A binder for this site on a bacterial BsuBI/PstI restriction endonuclease domain-containing protein faces a mixed chemical problem. An exposed strand offers backbone hydrogen bonds, while the surface around it interleaves nonpolar side chains with polar and charged ones, which give up their water only at a cost.

Target sequence: MERKMQRLPIQFAEGQKIKLSPGGQNILIKKIIKDFCSLFTPGGHAIYVRDSHSILAYYDAEKLASLGVMIEEHGKMPDVVVHHVKRNWLVLIEAVTSHGPVNPKRRQELKKLFAKSSAGLVFVTAFMDRHAMLKYLTDISWETEVWVAESPTHLIHFNGERFLGPYED

Starting minibinder, 86 residues: GRPPRVRGLLSPAEAAAVAAALDDADDADGGSFEVEVDVENPSDPRSRSLDLRLTLRDGRRLLLHVPAGTEWDLAGALMYARELVQ

Predicted structure:
């Protein structure tokens, strides 16, 4: 597995790309990497990217292990994981195309998966457009963030005392 | 003593857009929202950030945030606020 991965930093310079399978289902993941990460995790380091066919497009296992996390079940990984280096946050992003958002059950699952992280955890649900977001609005977990690619500069903070950052339990 | 629903530096056109959005929300008799604009440098319009504090019909509180140094889109933010509080 690790020998086939390419290390691709999220320095969104022109021409840097993470390889994704063909098909429109990966459009949202591409927008997350290009738009969300540029605005909300500047200087961030890509840890994990899964394409819409549940195959691994990118994985920096050494960096994740250095933060205390060992992945045993790749099927439970979020679609995109970015290390916000300056803040020391792992930003865990679900791309909602045909799957559900970070609901309360999913938030707890991710929290368990990353329980040993030395970085704080931030949970994000990303949608393609406003219609998709409104469809799932009641399912979205408390203490998570919502981002809509249609309006890339907007971040919706559920239980919003803080703009972006880990919540304490 | 309640704080005003609109705080911070807005142009007259922006203030009118906010007022219209608040009237629409009140007319719909659903949830509510407040608008706050923070300005780091009054001579630089890109130094403004925007917070919309929403209370949904079911009582949930959300913060829609547009950070400073990004493209300003008050109309888009107000559209989301009106829809979320319905």
């Amino acid at each position: 597995m690790e020998r086939k991965m390419q290390r691709l930093p999220i320095q969104f310079a022109e021409g840097q790309k993470i390889k994704l399978s063909p098909g429109g289902q990966n459009i949202l993941i591409k927008k997350i990497i290009k738009d969300f990460c540029s605005l909300f995790t500047p200087g961030g380091h890509a840890i994990y990217v899964r394409d819409s066919h549940s195959i691994l497009a990118y994985y920096d296992a050494e960096k994740l292990a250095s933060l205390g996390v060992m992945i045993e079940e790749h099927g439970k990984m979020p679609d995109v994981v970015v290390h916000h280096v300056k803040r020391n946050w792992l930003v865990l992003i679900e791309a909602v195309t045909s799957h559900g958002p970070v609901n309360p059950k999913r938030r707890q699952e991710l929290k368990k998966l990353f329980a040993k992280s030395s970085a704080g955890l931030v949970f994000v649900t990303a949608f393609m457009d406003r219609h998709a977001m409104l469809k799932y609005l009641t399912d979205i977990s408390w203490e998570t963030e919502v981002w809509v690619a249609e309006s890339p500069t907007h971040l919706i903070h559920f239980n919003g005392e803080r703009f972006l950052g880990p919540y304490e339990d | 003593g309640r704080p005003p629903r609109v705080r911070g530096l807005l142009s007259p056109a922006e203030a009118a857009a906010v007022a219209a959005a608040l009237d629409d929300a009140d007319d719909a008799d659903g949830g509510s929202f407040e608008v706050e604009v923070d300005v780091e440098n009054p001579s630089d319009p890109r130094s403004r950030s925007l917070d919309l504090r929403l209370t949904l019909r079911d009582g949930r509180r959300l913060l829609l945030h547009v950070p400073a140094g990004t493209e300003w889109d008050l109309a888009g933010a107000l559209m989301y606020a009106r829809e979320l509080v319905q």

The binder pairs its third strand with target L155 and H157 and lays its second helix against target R130, M133 and L137. Its variants form a ranked series, each compared with the best design so far, the incumbent. Every structure, and every gain, loss or lack of change described here, is a computational estimate and not a measurement.

## Trial 1: N41D/D58M/Y80A

Binder N41 and D58 lie in loops without lasting target contact, whereas Y80, on the second helix, rests against target R130 and S151 and hydrogen-bonds to the serine. N41D/D58M/Y80A is predicted to bind worse. No reliable pose emerges; removal of the ring is a plausible cause, but cannot be separated from the loop replacements.

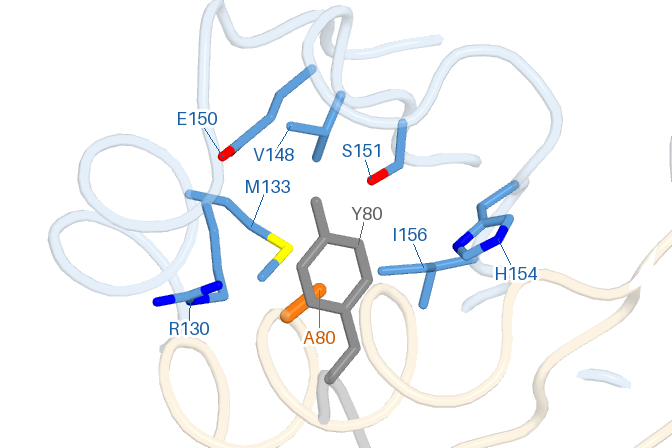
Y80A is shown near target R130, S151 and H154, with the old side chain gray, the new one orange and target residues blue. Only one of the repeated predictions is pictured each time, with dashes for its possible hydrogen bonds; a bond that most other predictions lack is treated as absent in the text.

## Trial 2: R60I/L62W/L63T

R60I/L62W/L63T alters the binder's third strand. R60 hydrogen-bonds to the backbone of target L137, L62 contacts target I156 and F158, and L63 pairs with target H157 while touching G160. The result is a predicted loss. With the variant's placement uncertain, a missing hydrogen bond and crowding by tryptophan both remain possible explanations.

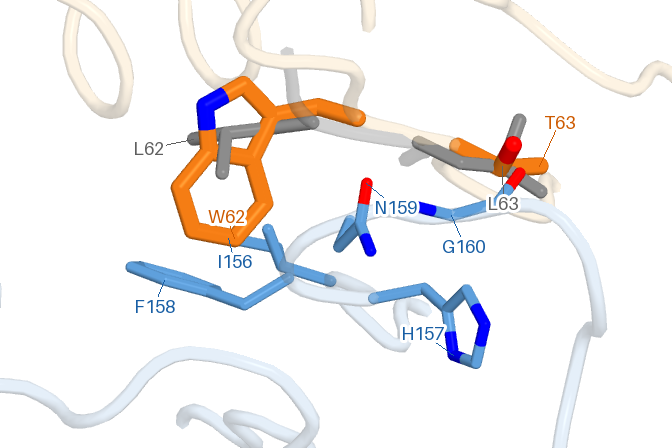
L62W and L63T appear beside target I156, H157, F158 and G160.

## Trial 3: R60F

R60F changes only the binder arginine that reaches the backbone of target L137. The calculation disfavors it. Although the new contacts are unresolved, a phenyl ring cannot donate a conventional hydrogen bond, which suggests that this polar link is useful.

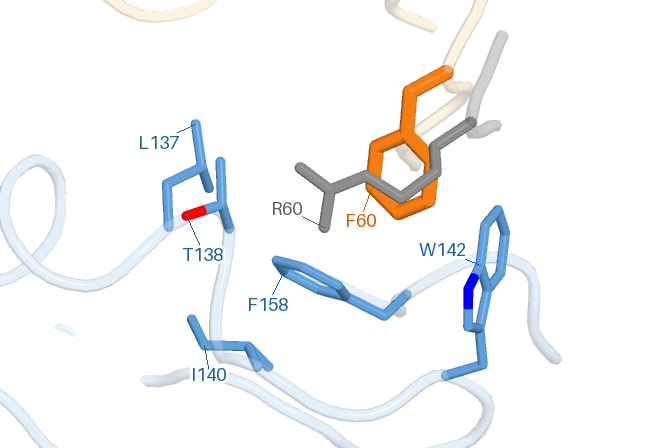
R60F is drawn with target L137, I140 and W142.

## Trial 4: Y80R

In Y80R, arginine takes the place of the binder tyrosine lying against target R130 and S151. This variant is predicted to bind more weakly. It has no dependable bound geometry, but a positive charge so near target R130 may be repelled.

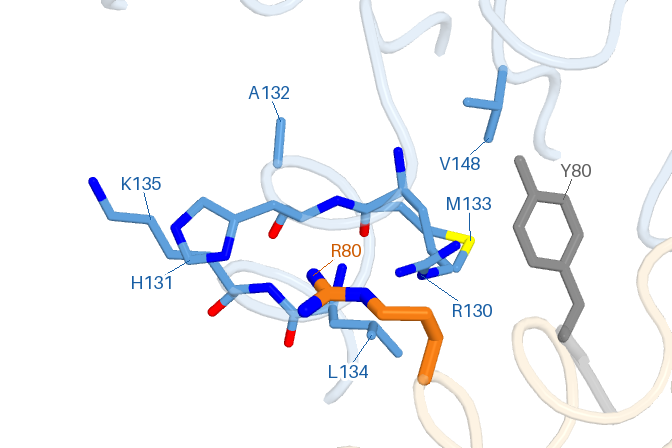
Y80R is shown among target R130, M133, L134 and V148.

## Trial 5: L64E/A77I/Y80A

L64E/A77I/Y80A spans the binder's strand and helix. L64 sits against target H154 and I156, A77 grazes H154, and Y80 meets target R130 and S151. A predicted loss follows, and the binding mode is left undefined. Burying a carboxylate, crowding the helix face or removing the ring could each contribute.

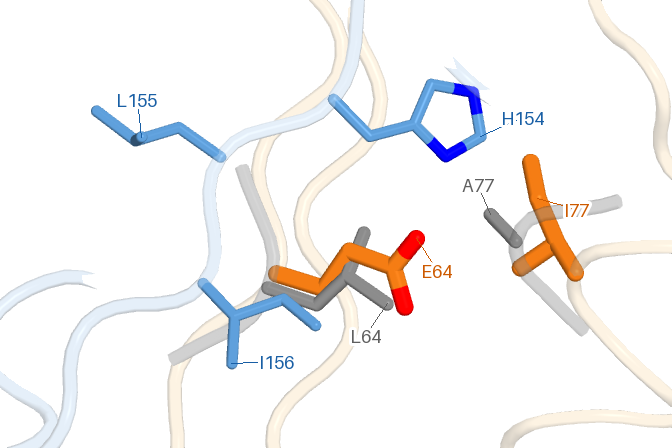
L64E and A77I are drawn near target H154, L155 and I156.

## Trial 6: G76D

G76D adds a side chain to the binder's second helix, where glycine makes only glancing contact with target H154. The predicted gain is large, and the variant becomes the incumbent.

D76 hydrogen-bonds to target S151. Elsewhere, binder L62 now reaches target W142, and binder Y80 reaches target H154. The short carboxylate probably helps by accepting a hydrogen bond in a region made positive by target R130. Replacing glycine may also steady the helix, allowing neighboring side chains to settle more closely.

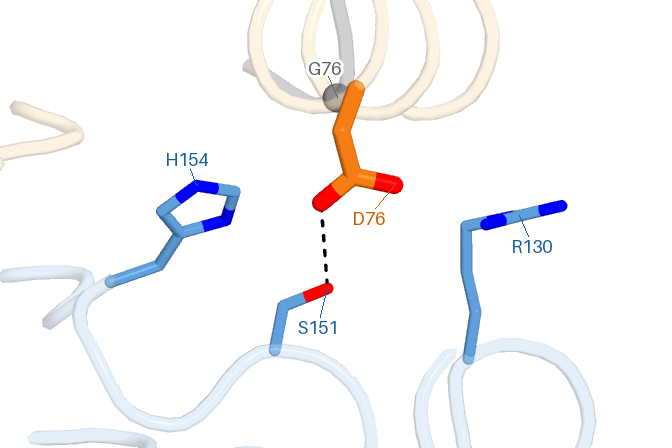
G76D is shown with target R130, S151 and H154.

## Trial 7: Y80E

With D76 in place, binder Y80 lies against target R130, M133, V148, S151, H154 and I156. Y80E, which exchanges it for glutamate, is predicted to bind far worse. No trustworthy pose is available, but glutamate introduced by itself apparently fails to repay the lost aromatic packing.

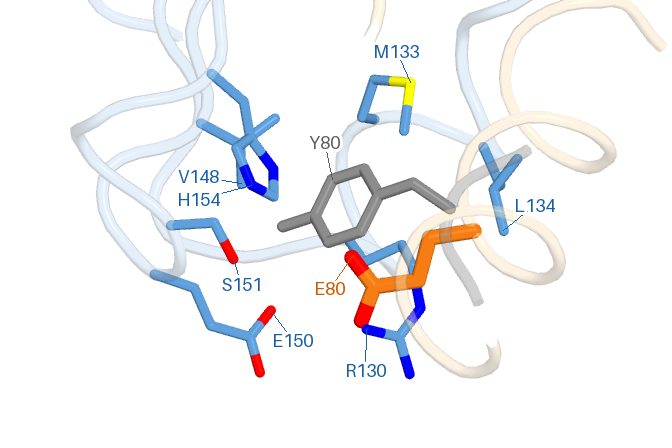
Y80E appears among target R130, M133, V148, S151 and H154.

## Trial 8: L62V

L62V shortens the binder strand residue that touches target W142, I156 and F158. It is strongly disfavored by the calculation. The bound arrangement is uncertain; with the rest of this incumbent unchanged, valine may cover the nonpolar patch less fully than leucine.

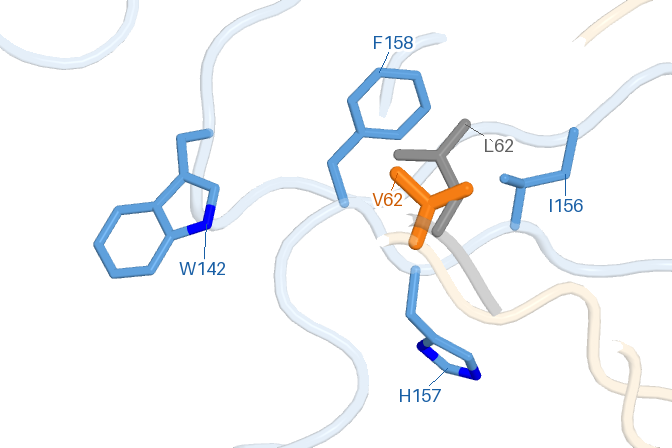
L62V is drawn opposite target W142, I156 and F158.

## Trial 9: L62Y

L62Y instead enlarges the same binder leucine, facing target W142, I156 and F158. Much weaker binding is predicted. The tyrosine cannot be placed with confidence, and its rigid ring and polar hydroxyl may be hard to accommodate so close to the paired strands.

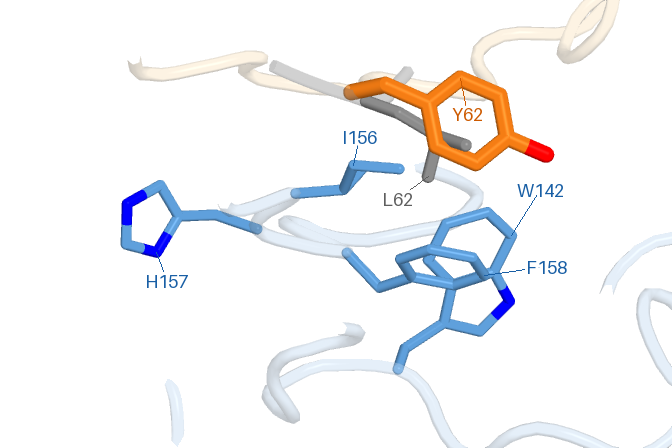
L62Y is shown beside target W142, I156 and F158.

## Trial 10: R60Q/A77Y/M79W

Binder R60 bonds to the backbone of target L137 and now also leans on W142, while binder A77 and M79 only brush target H154 and R130, respectively. R60Q/A77Y/M79W brings a large predicted loss. In the absence of a settled pose, the shorter reach of glutamine and the added bulk on the helix are both candidate causes.

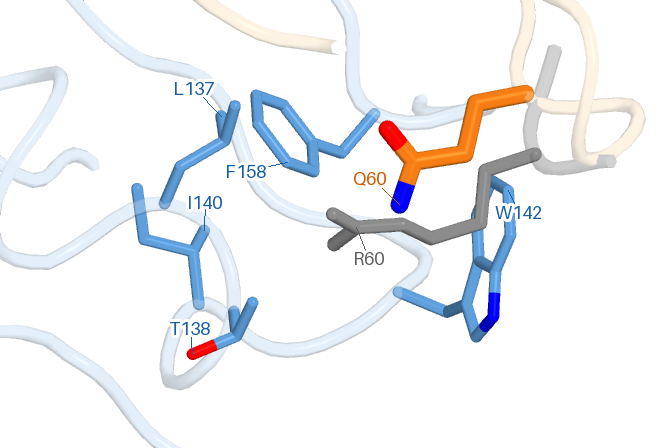
R60Q appears with target L137, I140 and W142.

## Trial 11: R53H/L64W/H65T

R53H/L64W/H65T involves two binder strands. R53, on the second, has no persistent target partner; on the third, L64 contacts target H154 and I156, and H65 pairs with the backbone of target L155. The combination is predicted to bind far more weakly, and yields no credible complex. Tryptophan might push the paired strands apart, although its effect is not isolated.

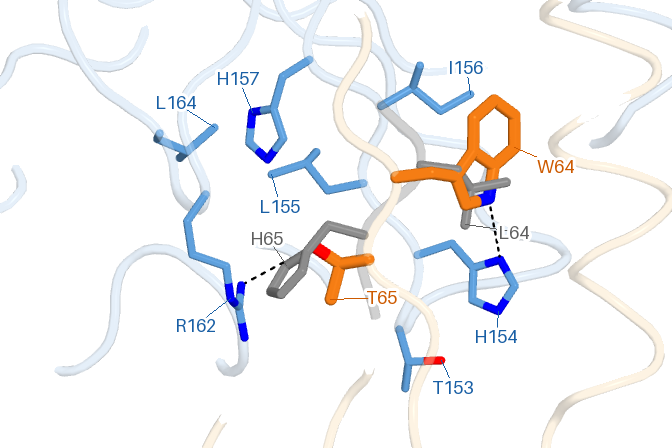
L64W and H65T are drawn along target H154, L155 and I156.

## Trial 12: Y80A

Y80A, now made alone, trims away the binder ring that spans target R130, M133, V148, S151, H154 and I156. The calculation disfavors it heavily. The new geometry is undetermined, but a methyl group presumably offers too little packing and no polar interaction in exchange.

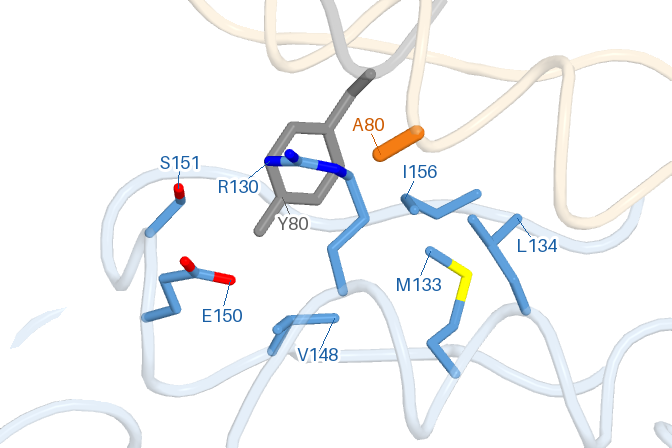
Y80A is shown amid target R130, M133, V148, S151 and I156.

## Trial 13: L56V

Binder L56, on the second strand, makes only marginal contact with target L137. Its replacement L56V gives a large predicted loss, without a well-defined pose. So slight a contact does not explain the result.

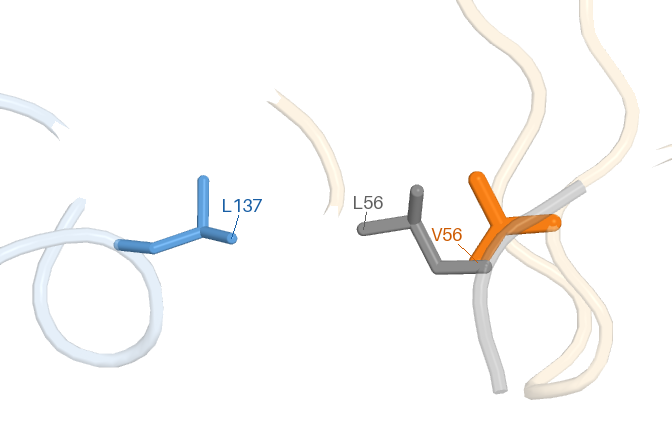
L56V is drawn next to target L137.

## Trial 14: L62V/M79S/Y80E

L62V/M79S/Y80E joins two earlier replacements to a third on the binder's helix. L62 contacts target W142, I156 and F158, M79 skims target R130, and Y80 covers the target surface around M133, V148 and H154. The variant is predicted to bind more tightly, so all three replacements join G76D in the incumbent.

V62 keeps target I156 and F158 but releases W142, and S79 still scarcely meets target R130. E80 lies against R130 and hydrogen-bonds to target H154. In addition, binder R60 gains a hydrogen bond to the backbone of target I140, and binder D76 forms a backbone hydrogen bond with R130.

Both L62V and Y80E are large predicted losses alone, so the effects are not additive. The binder may sit slightly differently, trading nonpolar packing for polar contacts. M79S cannot take sole credit, since neither it alone nor the other two as a pair are examined.

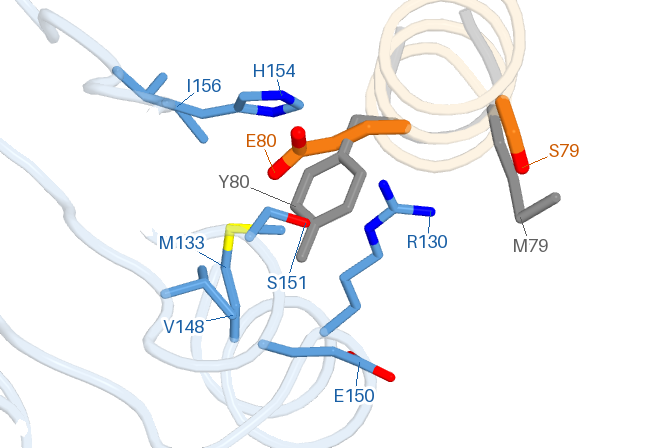
M79S and Y80E appear near target R130, M133, S151 and H154.

## Trial 15: L84P

L84P places proline near the end of the binder's second helix, where leucine nestles against target M133 and L137. Predicted binding is far worse. No firm pose results, but proline lacks the amide hydrogen that a helix uses, and probably distorts this turn while surrendering the leucine's packing.

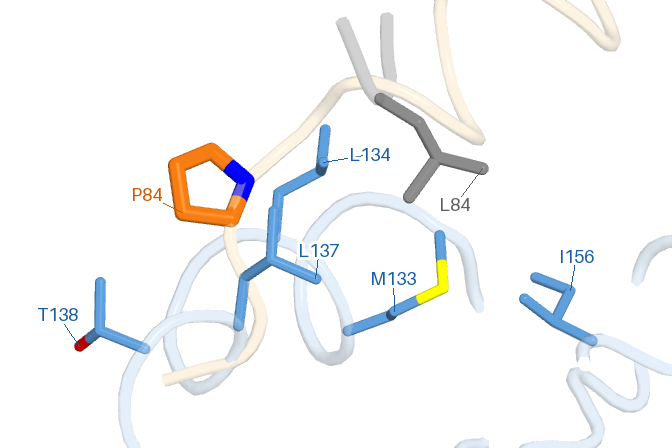
L84P is shown with target M133, L134 and L137.

## Trial 16: L63Q/H65Y/A77D

Binder L63 and H65 pair through their backbones with target H157 and L155; L63 also rests on H157, and binder A77 lightly touches target H154. L63Q/H65Y/A77D is strongly disfavored by the calculation, and its contacts cannot be assigned. Backbone pairing could in principle survive these replacements, so altered side-chain packing or a poorly solvated aspartate may be responsible.

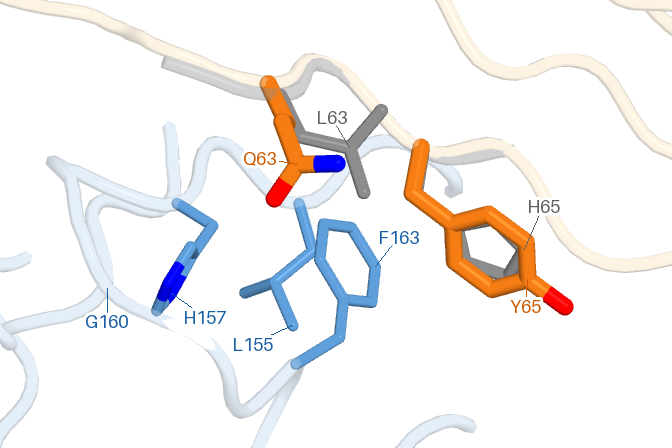
L63Q and H65Y are drawn beside target L155, H157, G160 and F163.

## The resulting interface

The best design overall carries L62V/G76D/M79S/Y80E. It is predicted to bind far better than the starting design, and its interface is modelled with confidence.

Final sequence: GRPPRVRGLLSPAEAAAVAAALDDADDADGGSFEVEVDVENPSDPRSRSLDLRLTLRDGRRVLLHVPAGTEWDLADALSEARELVQ

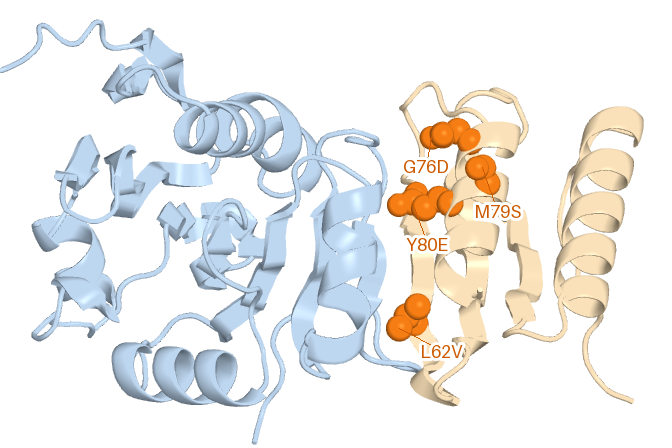
The whole final complex is shown with the target pale blue, the binder pale orange and the side chains that differ from the start as orange spheres.

The predictions favor a binder that extends the target's sheet, with binder R61, L63 and H65 bonded backbone to backbone with target G160, H157 and L155. Moderately sized aliphatic side chains accompany this pairing: binder V62 and L64 cover target I156, F158 and H154, while binder L56 and L84 meet target L137. At one end, binder V66, P67 and T70 contact the target around T153 and F40. At the other, binder position 60 appears to need a long hydrogen-bond donor such as arginine to reach the backbone of target L137 and I140.

On the helix, the calculations favor an acidic face around target R130. Binder D76 and E83 form salt bridges with it in the final model, and E80 hydrogen-bonds to target H154. Aspartate at 76 has the clearest individual support, whereas valine at 62 and glutamate at 80 are favored only in combination, alongside serine at 79. The predictions argue against aromatic residues at binder positions 60 and 62, alanine or arginine at 80, valine at 56 and proline at 84.